# Mutating a minibinder against a DUF1257 protein

The target was a DUF1257 domain-containing protein from Spirochaetaceae.

Target sequence: MSHFTQVKTKIRNIEVLKQALKNLGIAYTEAAEGTTLSIKGWEQETAQARISIETGCSYPIGVTLNDKGEAEFVADWWAIETWTERKQTDILAEFTRQYAYETVMDKVRSSGYDVVTEESDSEERVRVVVRKWT

Starting binder: LPEIIDEIVRIFREEGVRDITLTMELFGDDLTFILTDEDGTSASATTNLMSESDDSIEEVIYNAASRMLERFLAEFRRRNQ

Backbone model:
């Protein structure tokens, strides 16, 4: 039996997710409208997804949408954890933090506020200061 | 979230021109919103992005920003009575 599992997320905006991936420097491929992509797993197992996210190993992360329109990540997580030495939870937290950042920034920019960004890499801190243009 | 930011802008335009600062801090899995005006009125709210709540990320962000705004308005009104 395959090592594929689906991990539910609370992500509802695929365009924001794609922007988050781009800003993390993570490559992805989208399926053409009406089609799917095959996501490689252990021992020739596959799953179908709308987006294939590169992981730095031979086993990508697939993105599907559930009945609520929320993203689910389908992947052979055992293979990914084995070959990247990163935990599933750490990978998903990275995506979620960037997604939250992009969600806020999307609205802030459309509201006419001036954005000041400050980051401290020693504490994983991201600070965004928004001021009103007058 | 979009509604909260729009509400902030609308309120402060209607009350006159004020210099306001909205800060978002992402530290670990915590998201904090802080709102400060030029007179030192300040309020904040924090939420955990990785909690097991059934809310979407957008709802989590909205609820945190809403709590921040409610706290800010309570403090603003108290200081300007």
């Amino acid at each position: 039996m395959s090592h594929f599992t689906q991990v539910k997320t609370k992500i509802r905006n695929i365009e924001v997710l794609k922007q988050a991936l781009k800003n993390l420097g993570i490559a992805y491929t989208e399926a053409a409208e009406g089609t799917t992509l095959s996501i490689k797993g252990w021992e020739q197992e596959t799953a179908q997804a709308r987006i294939s996210i590169e992981t730095g190993c031979s086993y990508p992360i697939g993105v599907t949408l559930n009945d609520k329109g929320e993203a689910e990540f389908v992947a052979d997580w055992w293979a990914i954890e084995t070959w990247t030495e990163r935990k599933q939870t750490d990978i998903l937290a990275e995506f979620t933090r960037q997604y939250a950042y992009e969600t806020v920034m999307d609205k802030v920019r459309s509201s006419g506020y001036d954005v000041v960004t400050e980051e401290s890499d020693s504490e994983e801190r991201v600070r965004v200061v928004v001021r009103k243009w007058t | 979230l979009p509604e909260i930011i729009d509400e902030i802008v609308r309120i402060f335009r209607e009350e006159g021109v004020r210099d306001i600062t909205l800060t978002m801090e992402l530290f670990g899995d915590d998201l904090t919103f802080i709102l400060t005006d030029e007179d030192g009125t300040s309020a904040s709210a924090t939420t955990n992005l990785m909690s097991e709540s059934d809310d979407s990320i957008e709802e989590v962000i909205y609820n945190a920003a809403s709590r921040m705004l409610e706290r800010f308005l309570a403090e603003f009104r108290r200081r300007n009575q």

Every structure and binding outcome here was predicted by computation, with no experimental measurement behind it.

## E59Y

As long as E59Y was included, the binder was predicted to underperform the starting design. E59, in the binder's second helix, had only grazed target R12, and the tyrosine found no stable partner on the target. The contacts did not explain the decline. The starting design remained the current lead.

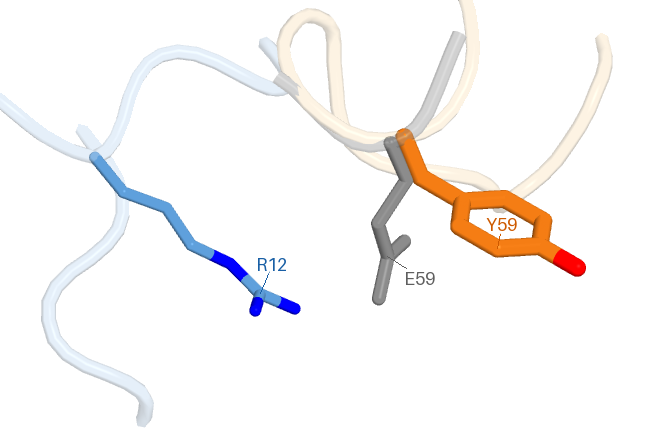
E59Y beside target R12, with the old side chain in gray, the new one in orange and the target in blue. Each close-up shows one of several predicted models, with close polar atoms joined by dashes; the discussion ignores those that don't recur across predictions.

## M24F

The binder with M24F outbound the current lead in the predictions, and the mutation was kept. In the binder's first strand, M24 had rested against target Y101, V104 and V128 while hydrogen bonding to V128, backbone to backbone. Phenylalanine preserved all of this and also reached target M105. A nonpolar side chain less flexible than methionine may have suited this hydrophobic patch. Elsewhere, binder E25 gained a salt bridge to target R125, while binder T21 lost its hydrogen bond to target R131.

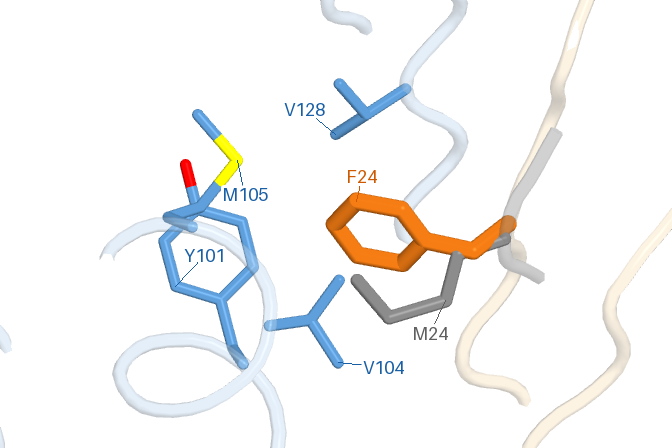
M24F among target Y101, V104, M105 and V128.

## E3N

The E3N mutant's computed affinity was higher than that of the current lead. E3, in the binder's opening loop, had made no lasting contact with the target. Asparagine lay against target K107 and hydrogen bonded to its backbone, as well as to target S110 and S111. Its short, neutral amide can both donate and accept hydrogen bonds, which probably helped fasten the loop to the target helix. E3N/M24F became the current lead.

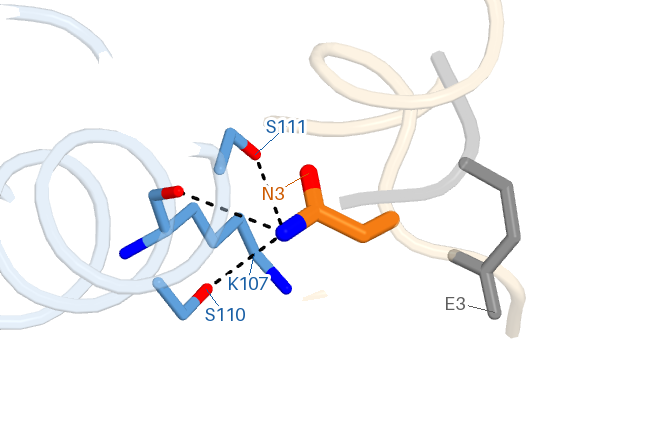
E3N with target K107, S110 and S111.

## D6E

When D6E was assessed, the modelled binder performed like the current lead. D6, in the binder's first helix, had hydrogen bonded to target S111, whereas the longer glutamate simply leaned against that serine. Farther away, target R97 gained a salt bridge with binder D29 and lost contact with binder L26. These exchanges brought no net advantage, and D6 stayed.

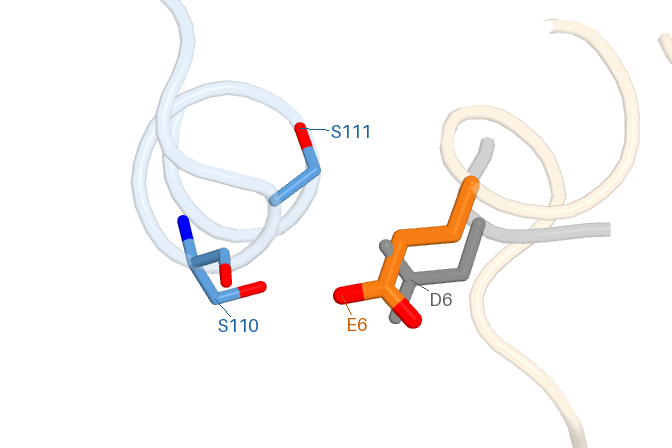
D6E near target S110 and S111.

## D6T

With D6T in place, the binder was expected to track the current lead closely. Threonine only brushed target S111, giving up the aspartate's hydrogen bond. Binder N3 also lost its bond to that serine, and binder G28 lost a backbone bond to target E124. Hydrogen bonding to S111 therefore appeared dispensable. The mutation was not kept.

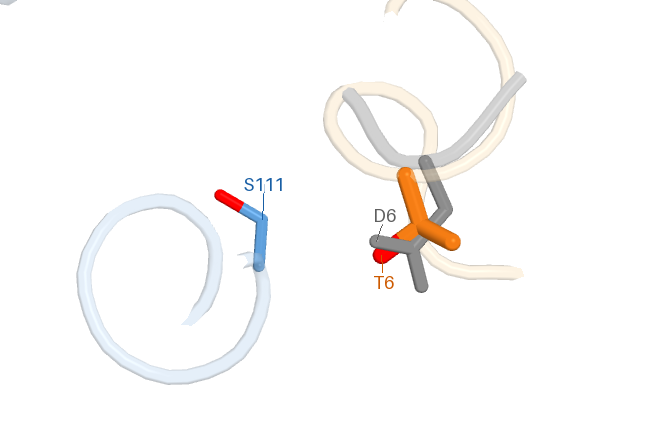
D6T next to target S111.

## I61Y

The binder with I61Y fell far below the current lead in predicted binding. From the binder's second helix, I61 had nestled against target A100, T103 and V104. Tyrosine kept V104 and reached target K107, but left A100 and T103. Binder M50 and I57 also lost touch with target A93 and T96, respectively. The large ring probably fitted poorly between the helices and disturbed the surrounding packing. I61 was retained.

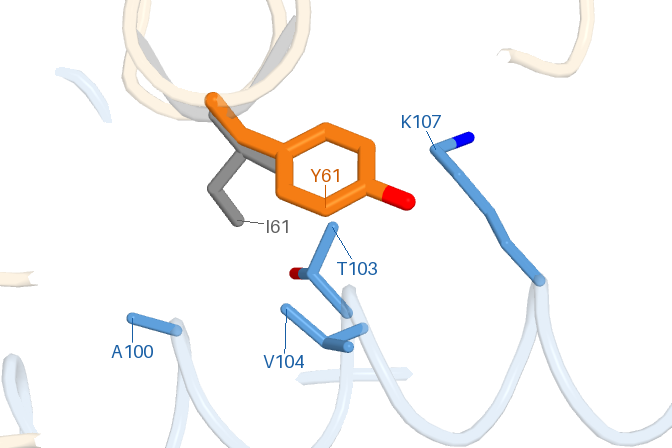
I61Y with target A100, T103, V104 and K107.

## V9M

The V9M mutant's predicted affinity was about the same as the current lead's. V9, in the binder's first helix, had sat against target Y113, and methionine held that contact while extending to target K132. The site evidently had room for a longer nonpolar side chain without rewarding it, so valine remained.

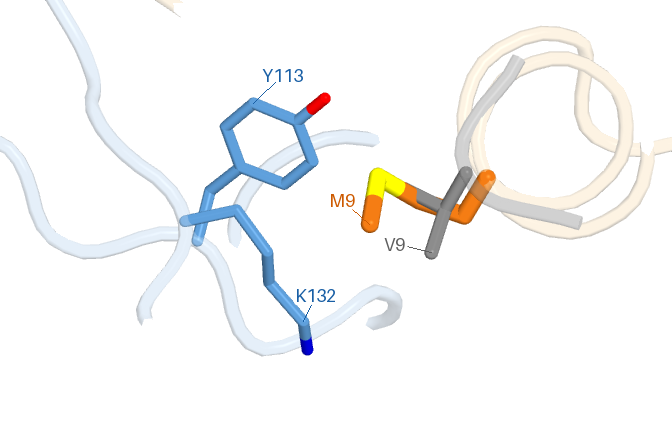
V9M beside target Y113 and K132.

## L31M

On assessment, L31M gave a binder predicted to perform like the current lead. L31, in the binder's second strand, had scarcely reached target V104, while methionine settled against both V104 and target A100. The added contact may have been offset by the cost of ordering a more flexible side chain. The lead was unchanged.

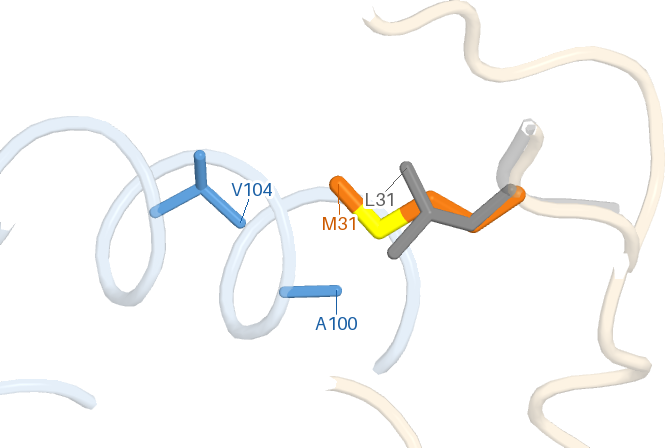
L31M with target A100 and V104.

## F24Y

As long as it carried F24Y, the binder was expected to underperform the current lead. Tyrosine kept the phenylalanine's contacts with target Y101, V104 and V128, including the backbone bond, but lost target M105. Binder N3 and D6 also lost their hydrogen bonds to target S111, and binder I57 parted from target T96. The added hydroxyl was plausibly unwelcome in a hydrophobic patch, where a polar group sheds water for little return. F24 stayed.

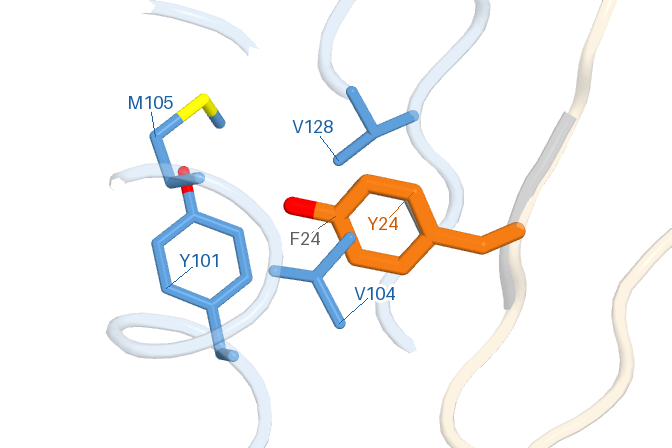
F24Y among target Y101, V104, M105 and V128.

## I5F

The binder with I5F was predicted to outbind the current lead. I5, in the binder's first helix, had touched target K107, V108, S111 and Y113. Phenylalanine traded S111 for target V104 and added a backbone hydrogen bond to Y113. Elsewhere, the backbones of binder V17 and R18 bonded to target T134 and binder D19 met target W133, although binder I61 lost target A100.

The ring may have filled the space along the target helix more fully and helped the target's C-terminal end settle against the binder. E3N/I5F/M24F became the current lead.

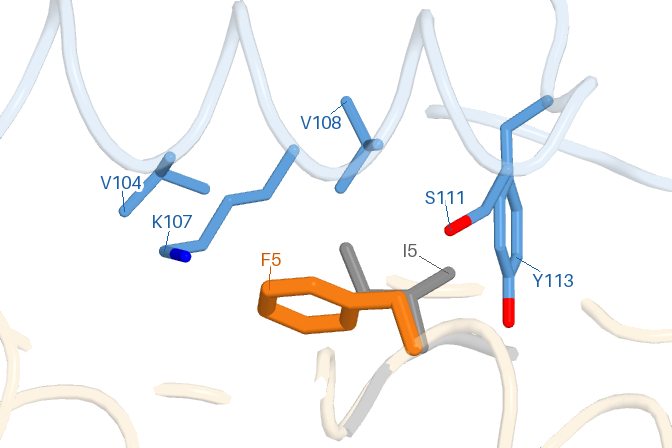
I5F with target V104, K107, V108, S111 and Y113.

## D19M

Compared with the current lead, the D19M mutant had much the same computed affinity. D19, in the binder's first strand, had formed a salt bridge with target R131 and touched target W133. Methionine lay against both without the charge pairing, and binder T21 regained its hydrogen bond to R131. These contacts may have compensated, or the salt bridge may have contributed little. D19 was retained.

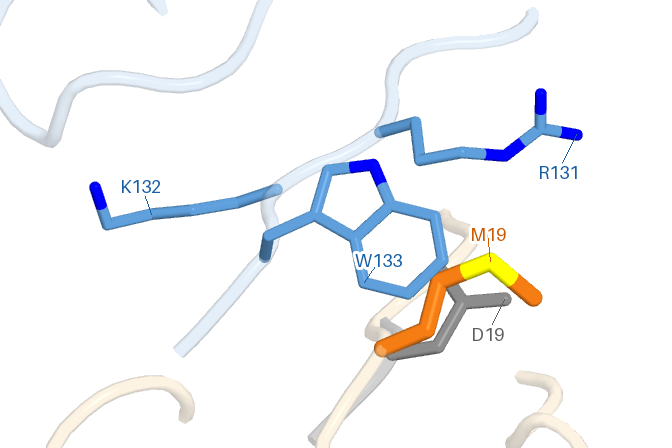
D19M near target R131, K132 and W133.

## F24I

When F24I was modelled, the binder performed on a par with the current lead. Isoleucine kept the contact with target V104 and the backbone bond to target V128, but gave up the ring's packing against target Y101, M105 and V128. Those ring contacts thus seemed unnecessary, at least with binder F5 present. What phenylalanine and isoleucine shared was a wholly nonpolar side chain with less freedom than methionine. The lead kept F24.

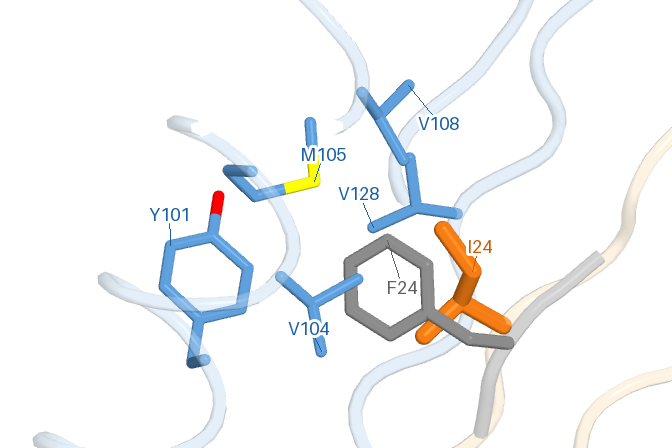
F24I among target Y101, V104, M105, V108 and V128.

## I57V

With I57V included, predicted binding stayed close to that of the current lead. I57, in the binder's second helix, had shared a backbone hydrogen bond with target K10 and fitted against target K10, T96, Y99 and A100. Valine, shorter by a carbon, lost only T96. Its similar branched shape apparently preserved what mattered, but it was not adopted.

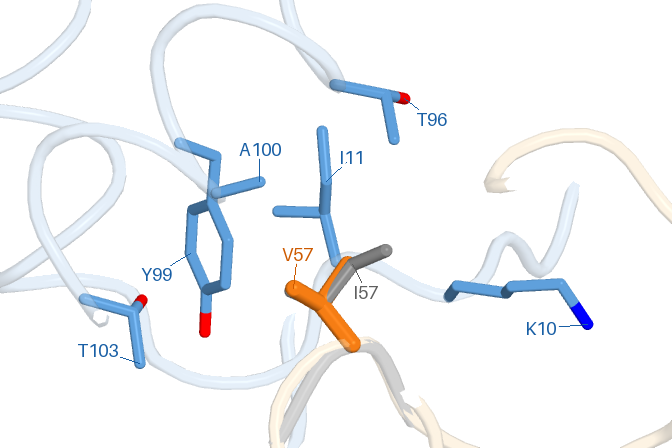
I57V with target K10, T96, Y99 and A100.

## R13K

The binder with R13K matched the current lead in the predictions. R13, in the binder's first helix, had touched target T134 while holding its positive charge near target K132. Lysine kept the T134 contact and avoided that close approach of like charges. Any repulsion had probably been mild, and R13 remained.

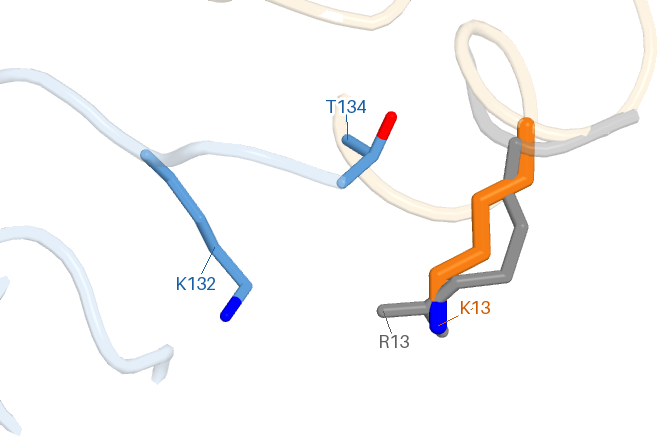
R13K beside target K132 and T134.

## R18L

The R18L mutant's modelled affinity was level with the current lead's. Binder R18, in the loop before the first strand, had held target T134 through a bond between their backbones, and leucine did the same. A distant new contact between binder F27 and target E124 made no evident difference. The mutation was set aside.

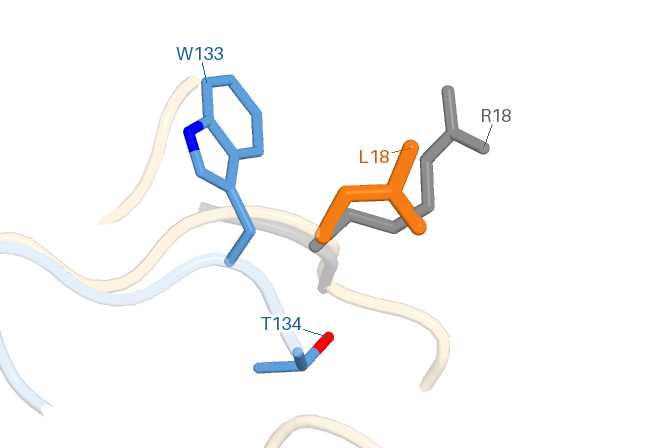
R18L near target W133 and T134.

## S56W

Assessing S56W gave a predicted performance like that of the current lead. S56, in the loop before the binder's second helix, had touched target R12. Tryptophan spread across target K10, I11, R12 and E70. However, binder S51 lost a hydrogen bond to K10, binder D54 lost its backbone bond to R12, and binder V60 drew away from K10. The ring's gains may have been cancelled by its neighbors' losses, and serine stayed.

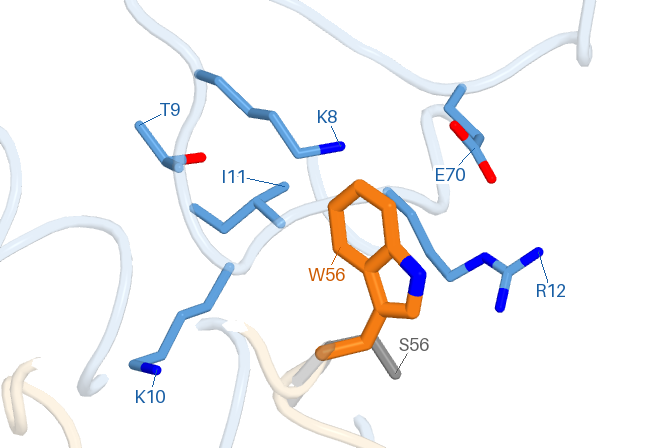
S56W with target K10, I11, R12 and E70.

## R13S

As long as R13S was present, the binder was expected to keep pace with the current lead. Serine removed the positive charge near target K132 and made only glancing contact with target T134, while binder I20 came to rest against K132. As with lysine, relieving the charge conflict brought no net benefit, so the lead kept R13.

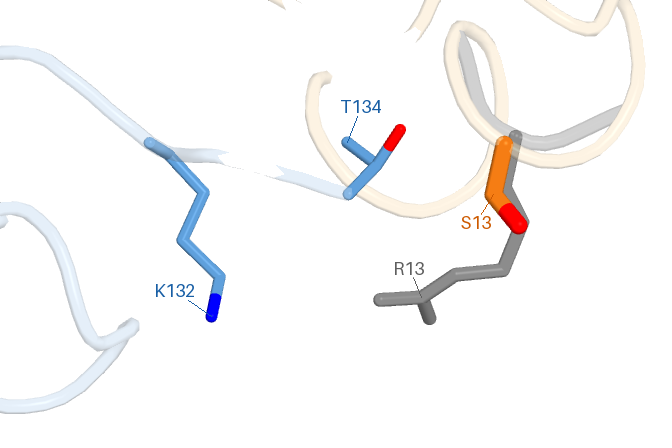
R13S beside target K132 and T134.

## R18K

The binder with R18K equalled the current lead in computed binding. Lysine preserved the backbone hydrogen bond to target T134, just as leucine had, suggesting that this binder position worked through its main chain. The mutation was not carried forward.

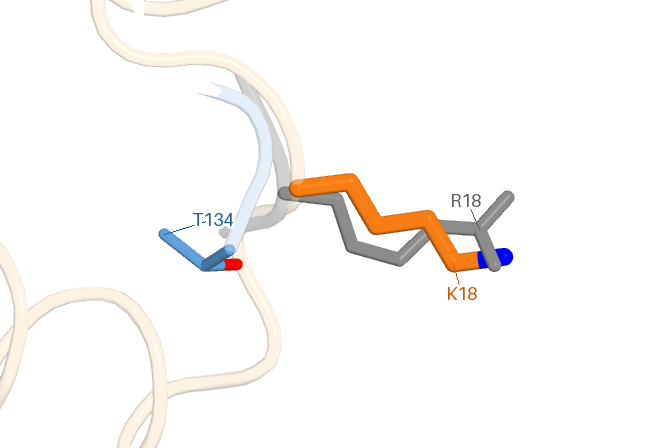
R18K next to target T134.

## E3N/I5F/M24F

The best design overall was E3N/I5F/M24F. It was predicted to bind far better than the starting design, and its interface was modelled with confidence.

Final binder: LPNIFDEIVRIFREEGVRDITLTFELFGDDLTFILTDEDGTSASATTNLMSESDDSIEEVIYNAASRMLERFLAEFRRRNQ

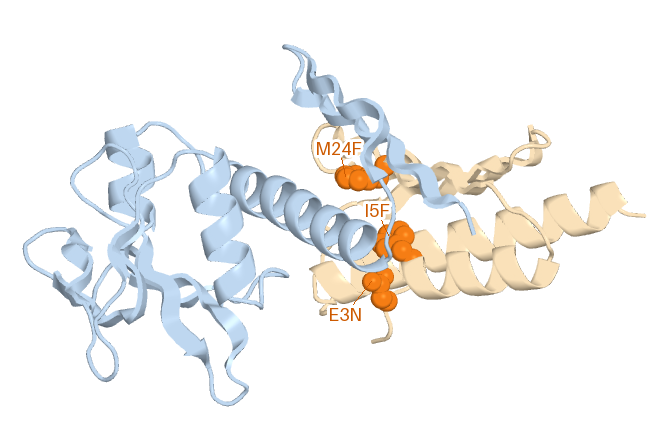
The whole final complex, with the target in pale blue, the binder in pale orange and the side chains changed by E3N/I5F/M24F as orange spheres.

## What this target wanted from a binder

The predictions favored a binder that paired its first strand with the target strand running through V126 to K132 and covered the neighboring target helix with nonpolar side chains. Binder position 5 did better with phenylalanine than isoleucine against target V104, K107, V108 and Y113. At binder position 24, phenylalanine surpassed methionine and tyrosine, and isoleucine served equally well alongside F5, pointing to a fairly rigid side chain with no polar tip. At binder position 3, asparagine was preferred to glutamate, offering a neutral hydrogen-bonding group near target K107 and S110.

In the binder's second helix, compact branched residues suited the target surface from T96 to V104: isoleucine at 61, and isoleucine or valine at 57. The mutations to avoid were tyrosine at binder position 61 above all, and also at 24 and 59.

The substitutions tried at binder positions 6, 9, 13, 18, 19, 31 and 56 left predicted binding about the same, even when they enlarged a contact or separated like charges. The predictions favored side chains whose shape and polarity fitted their site, and touching more of the target was not enough by itself.